# Fitting a minibinder to DNA-deoxyinosine glycosylase

A proline in a loop rich in serine and alanine marks this site on DNA-deoxyinosine glycosylase from Mycoplasmatota. The binder is a helical protein of 71 residues. All structures and binding effects here are computed, not measured, and may be mistaken.

Target sequence: MERLTHGFPPLVRTHSTILILGSFPSVKSRESAFFYMHPQNKFWRILTDVYGDDFVGADIDAKTALLFKHGLALYDVVEACAIHGSGDASIRNVVPSDLEKIMAGTGIRKIVINGAKAWQLFQKYDAAYLAIAVPLPSTSPANAAMPYDTLLERWKQALSID

Starting binder, the first running best: SAEELLEEIMEVAEESEDYEDLYEKLRERGYDLGELGEKLKEAADELNDSDAEELYYEFKKFKKENPDFFQ

This is the structural model for those sequences.
């Protein structure tokens, strides 16, 4: 059985305080070996509007530096999955990410979940962390349900520092 | 192809006010909404793409919540 792996490492530092999780990288993101690289994904625009730094105009190294500047860590719920599923639903022999390992030695005290699919998988595989997790509407261009300003407000509230 | 389908639907979604508007625009472009769910599932399975998975999930949710729309 062939498996598709995530393909690039978590972005995390000891000073990270918020972990942001999606489900698994899009084709465009896997091609770029970086997070949220589909041109229409609103993730980098949202971070720009929340923090005031130009995440959108930044290259990959600069995006990474800006993430760490604001105490953010990035990864996804799925580490690997089957390339050819058996036709059952969206779950295809998922190998979940090791959140204990990712969070070890960090200050992460909040997990933000990007999208409904990521939230479904998180509840299934990472139930131990539910007390610090907040589900959010997807930044994907596939999310037709929410005007940008509403999406931004939801993300801004979740990413706010107390 | 699955990737071409995904990209077209996401471009229409960007121009849409909500999912009802999206599916109406897709119908106007000749999509058979009765078959769209299977096409989205096949695209999600073929591509292992998070955007395709989101489209399929949201289609199922919309269909469950709005059965009369698909009459």
């Amino acid at each position: 059985m062939e498996r598709l792996t995530h393909g690039f490492p978590p972005l995390v530092r000891t000073h990270s305080t918020i972990l942001i999780l999606g489900s698994f990288p899009s084709v465009k993101s896997r091609e770029s070996a970086f997070f949220y690289m589909h041109p229409q994904n609103k993730f980098w625009r949202i971070l720009t509007d929340v923090y005031g730094d130009d995440f959108v105009g930044a290259d990959i190294d600069a995006k990474t530096a800006l993430l760490f500047k604001h105490g953010l860590a990035l990864y996804d719920v799925v580490e690997a999955c089957a390339i050819h599923g058996s036709g059952d639903a969206s779950i295809r022999n998922v190998v979940p990410s090791d959140l204990e390992k990712i969070m070890a030695g960090t200050g992460i005290r909040k997990i933000v979940i990007n999208g409904a699919k990521a939230w479904q998988l998180f509840q299934k595989y990472d139930a131990a962390y539910l007390a610090i997790a907040v589900p959010l509407p997807s930044t994907s261009p596939a999310n037709a349900a929410m005007p940008y300003d509403t999406l931004l407000e939801r993300w801004k509230q979740a990413l706010s520092i107390d | 192809s699955a990737e071409e389908l995904l990209e077209e639907i996401m471009e229409v979604a960007e121009e849409s006010e909500d999912y009802e508007d999206l599916y109406e625009k897709l119908r106007e472009r000749g999509y058979d909404l009765g078959e769209l769910g299977e096409k989205l599932k096949e695209a999600a399975d073929e591509l292992n793409d998070s955007d395709a998975e989101e489209l399929y999930y949201e289609f199922k949710k919309f269909k469950k919540e709005n059965p009369d729309f698909f009459q």

## 1. Y19R, D45F and D49R

Binder Tyr19 hydrogen-bonds to the backbone of target Ala142 and Ala144 and lies along residues 143–145. Binder Asp49 rests on target Ser26 and Val27, bonding to the latter's backbone, while Asp45 has no steady partner. With these swaps, would the complex be more or less stable?

Prediction: Much less stable. No reliable pose emerges. Losing either set of backbone bonds could be responsible, but the swaps cannot be separated.

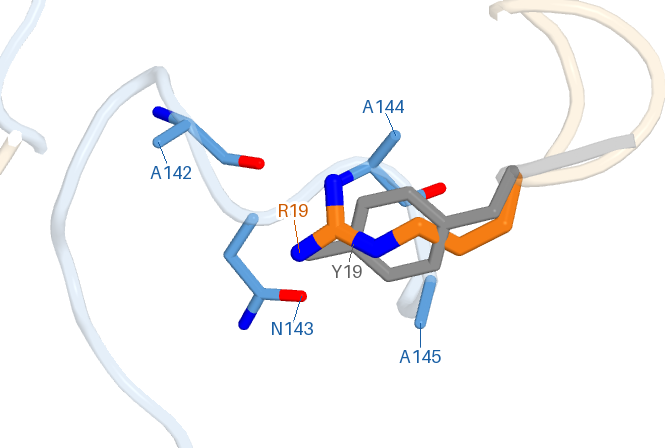
Y19R overlaid on the earlier pose beside target residues 142–145, with the old side chain gray, the new one orange and the target blue. Each close-up shows one of several predicted models, with close polar atoms joined by dashes; the text counts only contacts that most of the models share.

## 2. M10E, Y19A and S50F

Binder Met10 nestles against target His38, Pro141 and Ala142. Binder Tyr19 holds the 142–145 loop, and Ser50 bonds to the backbone of target Phe24 and Ser26. Is this variant the better binder?

Prediction: No, far worse. Its placement is uncertain. A partly buried charge, a missing ring and a lost hydroxyl are all plausible causes.

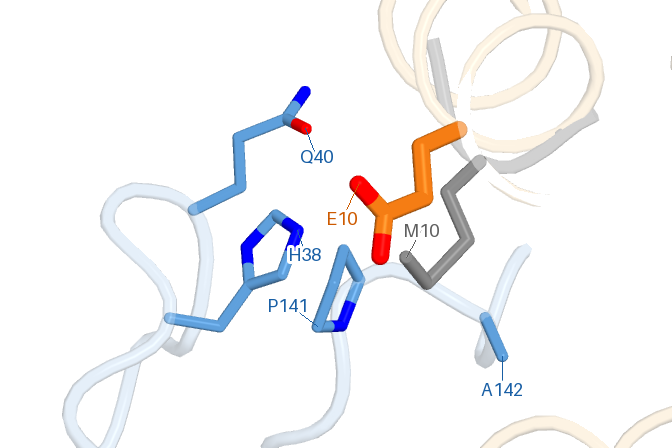
M10E overlaid on the earlier pose near target His38, Pro141 and Ala142.

## 3. A44W

Binder Ala44, in helix 3, makes no consistent target contact. Does binding survive A44W intact?

Prediction: No, it weakens sharply. No convincing complex forms. Tryptophan may crowd the binder's own helices or the interface.

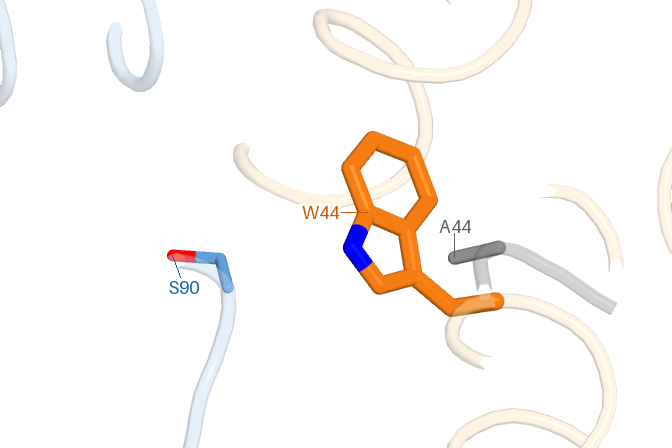
A44W overlaid on the earlier pose near target Ser90.

## 4. E17A

Binder Glu17, in a loop, only grazes target Ala144. Where does E17A stand against the running best?

Prediction: Level, so it is not kept. Alanine is equally peripheral. Binder Glu14 gains contact with target Pro141 while Glu7 loses its salt bridge to target Lys28.

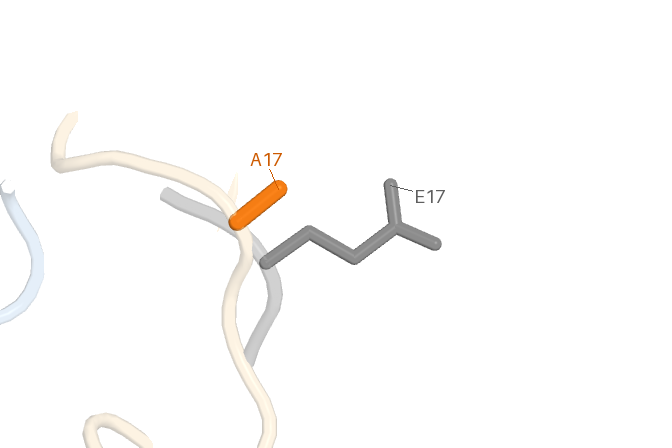
E17A, with no target residue near enough to draw.

## 5. M10E and E17M

Binder Met10 sits against target His38, Pro141 and Ala142, and Glu17 skims target Ala144. Is this pair likely to harm binding?

Prediction: Yes, severely. The pose becomes unreliable. Since position 17 tolerates alanine, suspicion falls on M10E, which brings a carboxylate to a largely nonpolar patch.

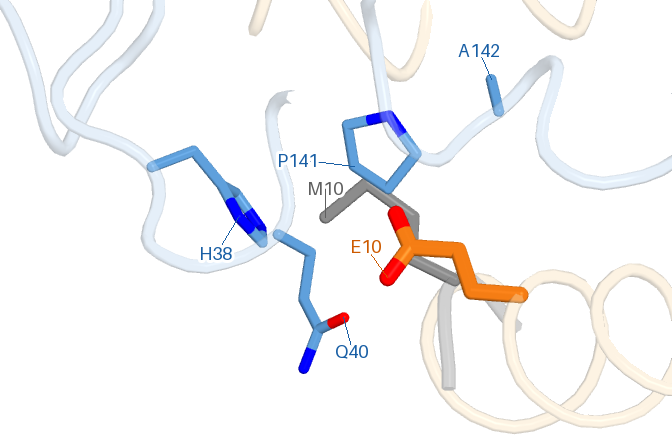
M10E beside target His38, Gln40, Pro141 and Ala142.

## 6. D18N

Binder Asp18, also in a loop, brushes target Ala144. Does D18N leave binding unchanged?

Prediction: No, binding goes up, and D18N joins the running best. Asn18 makes a backbone-to-backbone hydrogen bond with target Ala144. Binder Glu14 meets target Pro141, while Asp45 and Glu53 reach target Ser90. Removing the charge may let the loop settle closer.

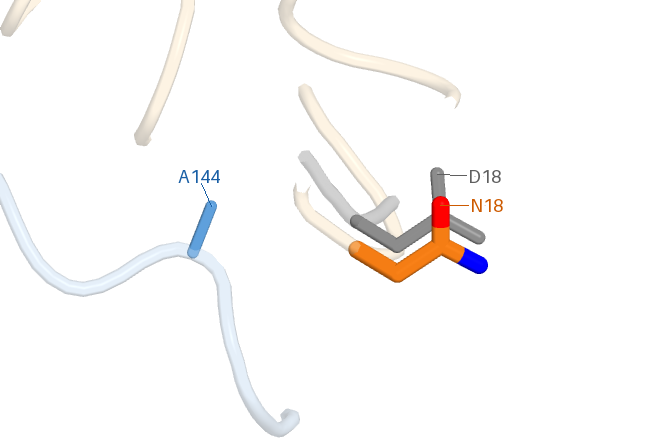
D18N beside target Ala144.

## 7. N48G

Binder Asn48 touches target Leu4 and bonds to the backbone of target Ile83, while its own backbone bonds to target Arg30. Would N48G make the complex more or less stable?

Prediction: About equally stable, and the swap is set aside. Gly48 retains only the Arg30 bond, and binder Asp45 leaves target Ser90. The backbone seems to be what counts here.

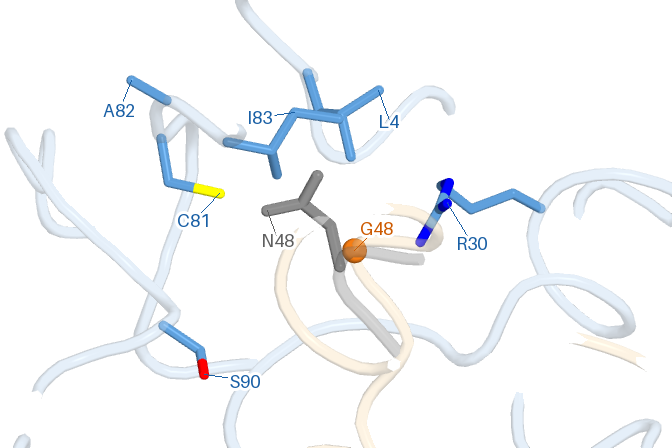
N48G near target Leu4, Arg30 and Ile83.

## 8. E7L, E14D and E58R

Binder Glu7 pairs with target Lys28 and both touches and hydrogen-bonds to His38. Binder Glu14 pairs with target Lys42 and contacts Gln40 and Pro141, while Glu58 grazes target Ala116. Does this variant bind better?

Prediction: No, far worse. It has no dependable pose. Leucine cannot make Glu7's polar bonds, though the other swaps may contribute.

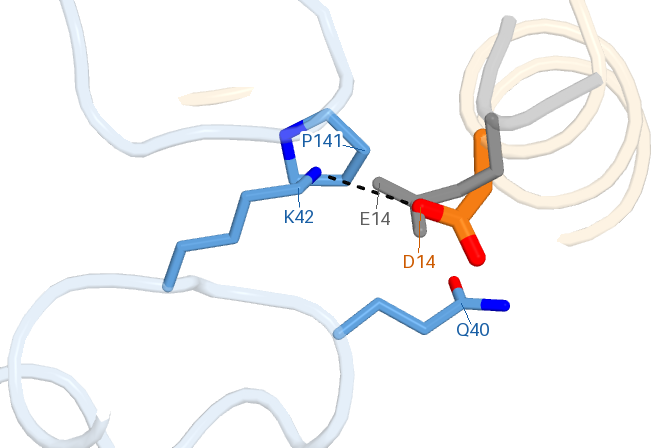
E14D near target Gln40, Lys42 and Pro141.

## 9. E17R

Binder Glu17 lies at the fringe of target Ala144 and Ala145. Does binding survive E17R?

Prediction: Yes, intact, and the running best stays. Arginine merely skims Ala144, suggesting that charge matters little here.

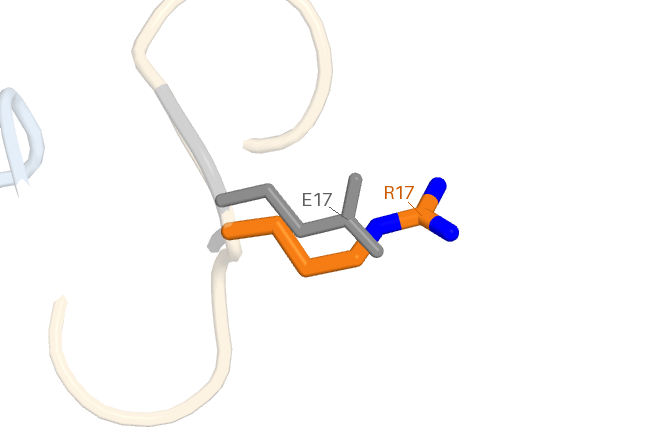
E17R, with no target residue within drawing range.

## 10. Y19V

Binder Tyr19 lies along the target's 142–145 loop and bonds to its backbone. Where does Y19V stand relative to the running best?

Prediction: Behind it. The placement is doubtful. Valine lacks both the broad ring and the hydroxyl, so this lone swap suggests the loop needs one or both.

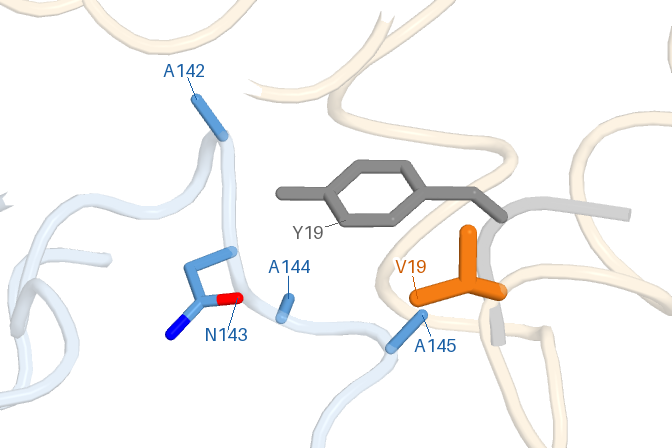
Y19V beside target Ala142, Asn143, Ala144 and Ala145.

## 11. E11D and E14V

Binder Glu11 hardly reaches target Gln40. Binder Glu14 contacts target Gln40 and Pro141 and pairs with Lys42. Are these swaps likely to be harmful?

Prediction: No, likely beneficial, and both are kept. Asp11 hydrogen-bonds to Gln40, and Val14 stays on Pro141 without the salt bridge. Binder Asp51 also meets Pro141, while Glu54 leaves target Ser138. The new bond or valine's nonpolar match to proline could explain the gain.

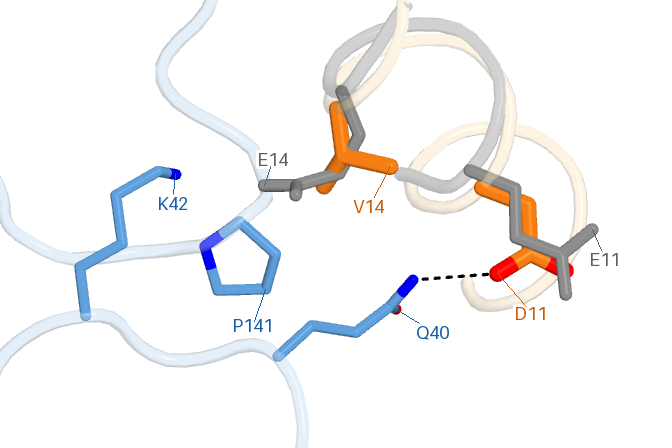
E14V and E11D near target Gln40, Lys42 and Pro141.

## 12. M10L

Binder Met10 occupies the patch formed by target His38, Pro141 and Ala142. Does M10L leave binding unchanged?

Prediction: No, it rises, and M10L is carried forward. Leucine touches the same residues. Binder Glu53 trades its bond to target Ser90 for a salt bridge to Lys117, and binder Glu54 bonds to target Ser138. A less flexible hydrophobic side chain may seat helix 1 better.

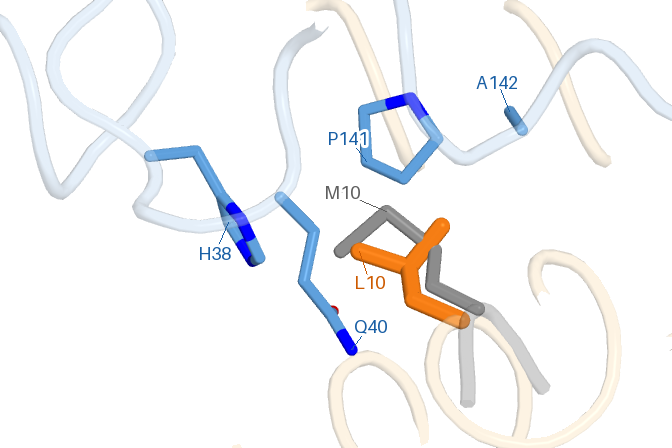
M10L against target His38, Pro141 and Ala142.

## 13. L47N

Binder Leu47 leans on target Val27, and its backbone bonds to target Arg30. Would L47N make the complex more or less stable?

Prediction: Much less stable. Asn47 keeps both contacts, but binder Asn48 loses its backbone bond to Arg30. A polar amide probably suits valine poorly and may unsettle the end of helix 3.

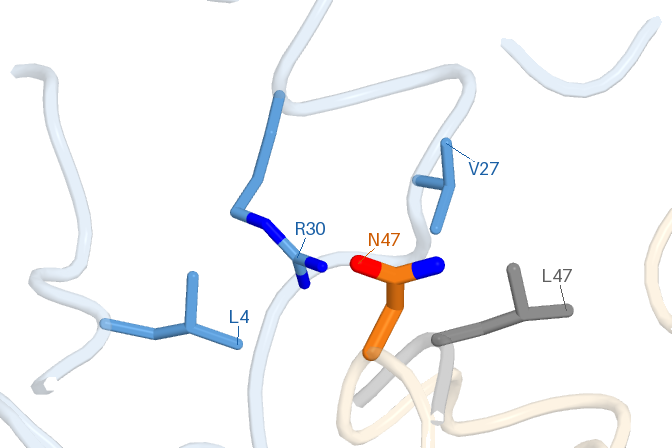
L47N near target Leu4, Val27 and Arg30.

## 14. A44V

Binder Ala44 has no regular partner on the target. Is A44V the better binder?

Prediction: No, far worse. No trustworthy pose is found. Target contacts do not explain this, but both valine and tryptophan fare badly, suggesting a tight space.

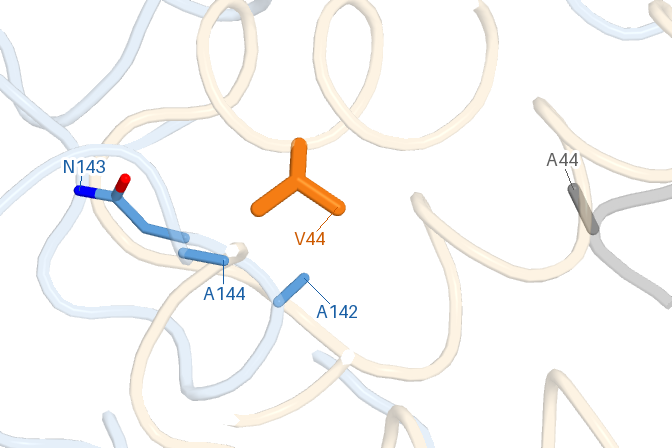
A44V overlaid on the earlier pose near target Ala142, Asn143 and Ala144.

## 15. E3R, N48G and Y57F

Binder Glu3 sits near the like charge of target Glu31. Binder Asn48 contacts target Leu4 and Arg30, and Tyr57 rests on target Ala116. Does binding survive these swaps?

Prediction: Yes, and it improves, so all three are kept. Arg3 forms a salt bridge with Glu31, Gly48 keeps the Arg30 backbone bond, and Phe57 stays on Ala116. Binder Glu7 and Glu53 regain target Lys28 and Ser90, respectively. Turning repulsion into attraction is a plausible cause, though E3R is never tested alone.

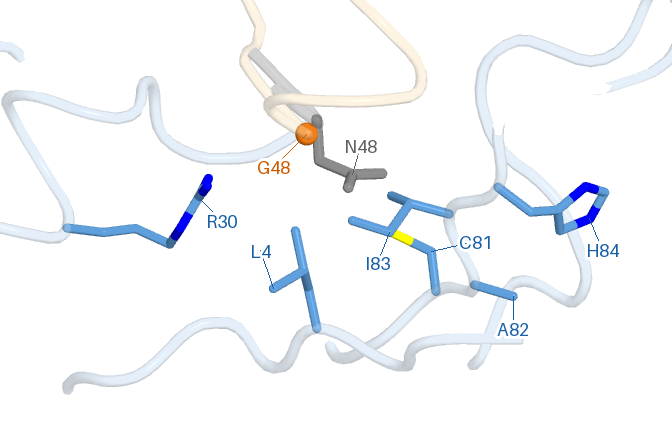
N48G near target Leu4, Arg30, Ile83 and His84.

## 16. D11E, S50Q and E53Q

Binder Asp11 bonds to target Gln40, and Ser50 to the backbone of target Phe24 and Ser26. Binder Glu53 contacts target Ser90 and Ile91 and pairs with Lys117. Where does this variant stand against the running best?

Prediction: Behind it. Glu11 scarcely reaches Gln40, Gln50 only touches Ser26, and Gln53 keeps Ser90 and Ile91 but loses Lys117. Binder Glu54 also loses its bond to target Ser138. Any of these losses could contribute.

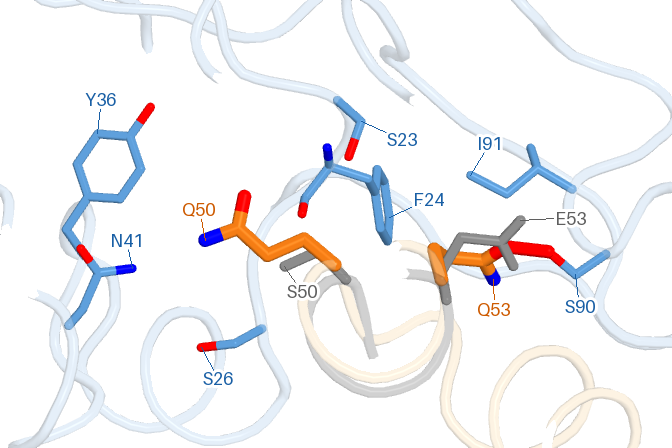
S50Q and E53Q near target Phe24, Ser26, Ser90 and Ile91.

## 17. Y56N

Binder Tyr56 makes only glancing contact with target Asp88 and Ser90. Is Y56N likely to harm binding?

Prediction: Yes, greatly. The pose is unresolved. Such light contacts do not account for this, so the ring may support the binder's own fold.

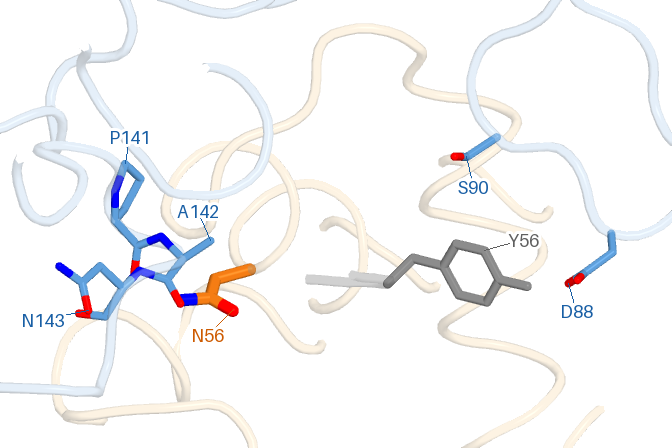
Y56N overlaid on the earlier pose near target Asp88, Ser90 and residues 141–143.

## 18. E7L

Binder Glu7 engages both target Lys28 and His38. Does E7L alone leave binding unchanged?

Prediction: No, it falls steeply. Leu7 loses the salt bridge and hydrogen bond and only grazes His38, while binder Leu47 leaves target Val27. The site appears to need a polar partner, and this swap could suffice to explain step 8.

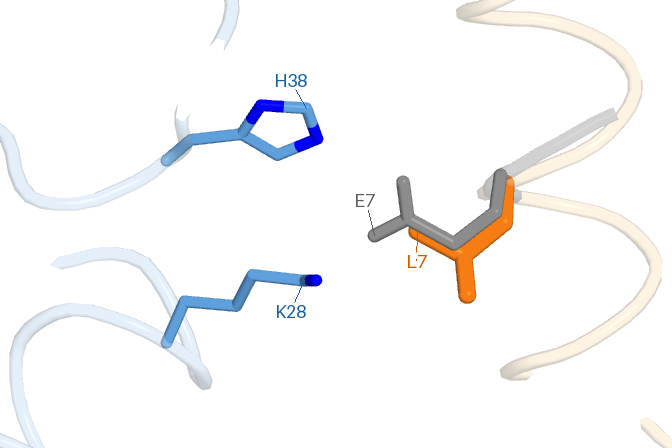
E7L beside target Lys28 and His38.

## 19. E7D, E17V and F57Y

Binder Glu7 spans target Lys28 and His38, Glu17 brushes target Ala144, and Phe57 rests on target Ala116. Would these swaps make the complex more or less stable?

Prediction: Less stable. Asp7 keeps Lys28 but loses His38, while Val17 and Tyr57 preserve the earlier contacts. Aspartate's shorter reach is the likeliest cause, though it is not isolated.

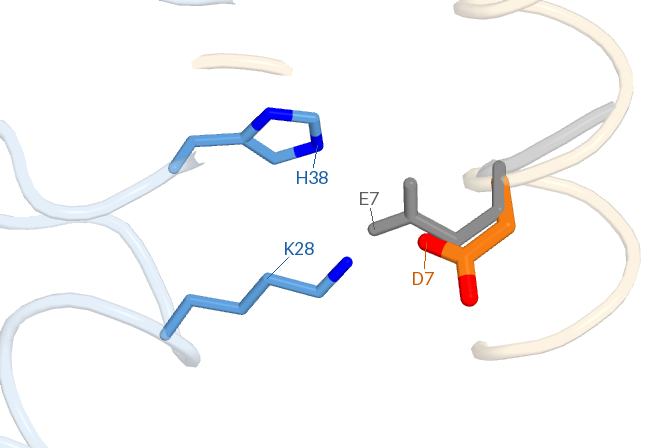
E7D beside target Lys28 and His38.

## What this target wants

The best design comes from step 15 and carries E3R, M10L, E11D, E14V, D18N, N48G and Y57F. It is predicted to bind far better than the start, with a confidently modelled interface.

Final binder: SARELLEEILDVAVESENYEDLYEKLRERGYDLGELGEKLKEAADELGDSDAEELYFEFKKFKKENPDFFQ

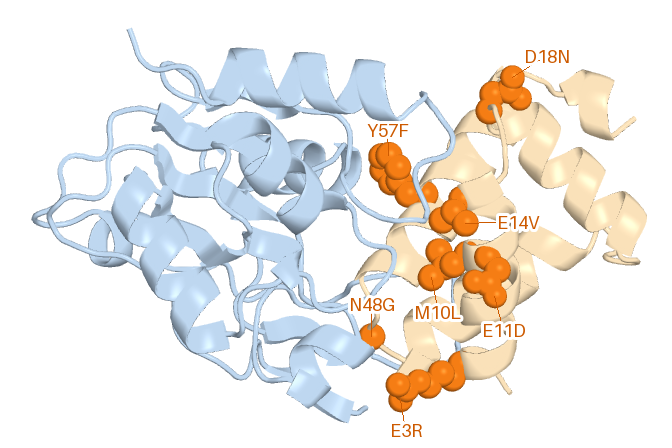
The final complex, with the target pale blue, the binder pale orange and side chains changed from the start as orange spheres.

On binder helix 1, the predictions favor glutamate at 7, long enough to reach both target Lys28 and His38, and leucine at 10 against target His38, Pro141 and Ala142. Arg3 opposite target Glu31, Asp11 at Gln40 and Val14 on Pro141 also fit, though each arrives with other swaps.

Elsewhere they favor binder Tyr19 along the target's 142–145 loop, neutral Asn18 beside it, and hydrophobic Leu47 on target Val27. Short polar side chains at binder 49–51 bond to the target's 24–27 backbone and Ser140, and binder Glu53 pairs with target Lys117, though none is tested singly.

The predictions argue against leucine at binder 7, an acid at 10, a small side chain at 19, asparagine at 47, and added bulk at 44. Binder Tyr56, like Ala44, is best left alone despite scant target contact, while positions 17 and 48 appear more forgiving.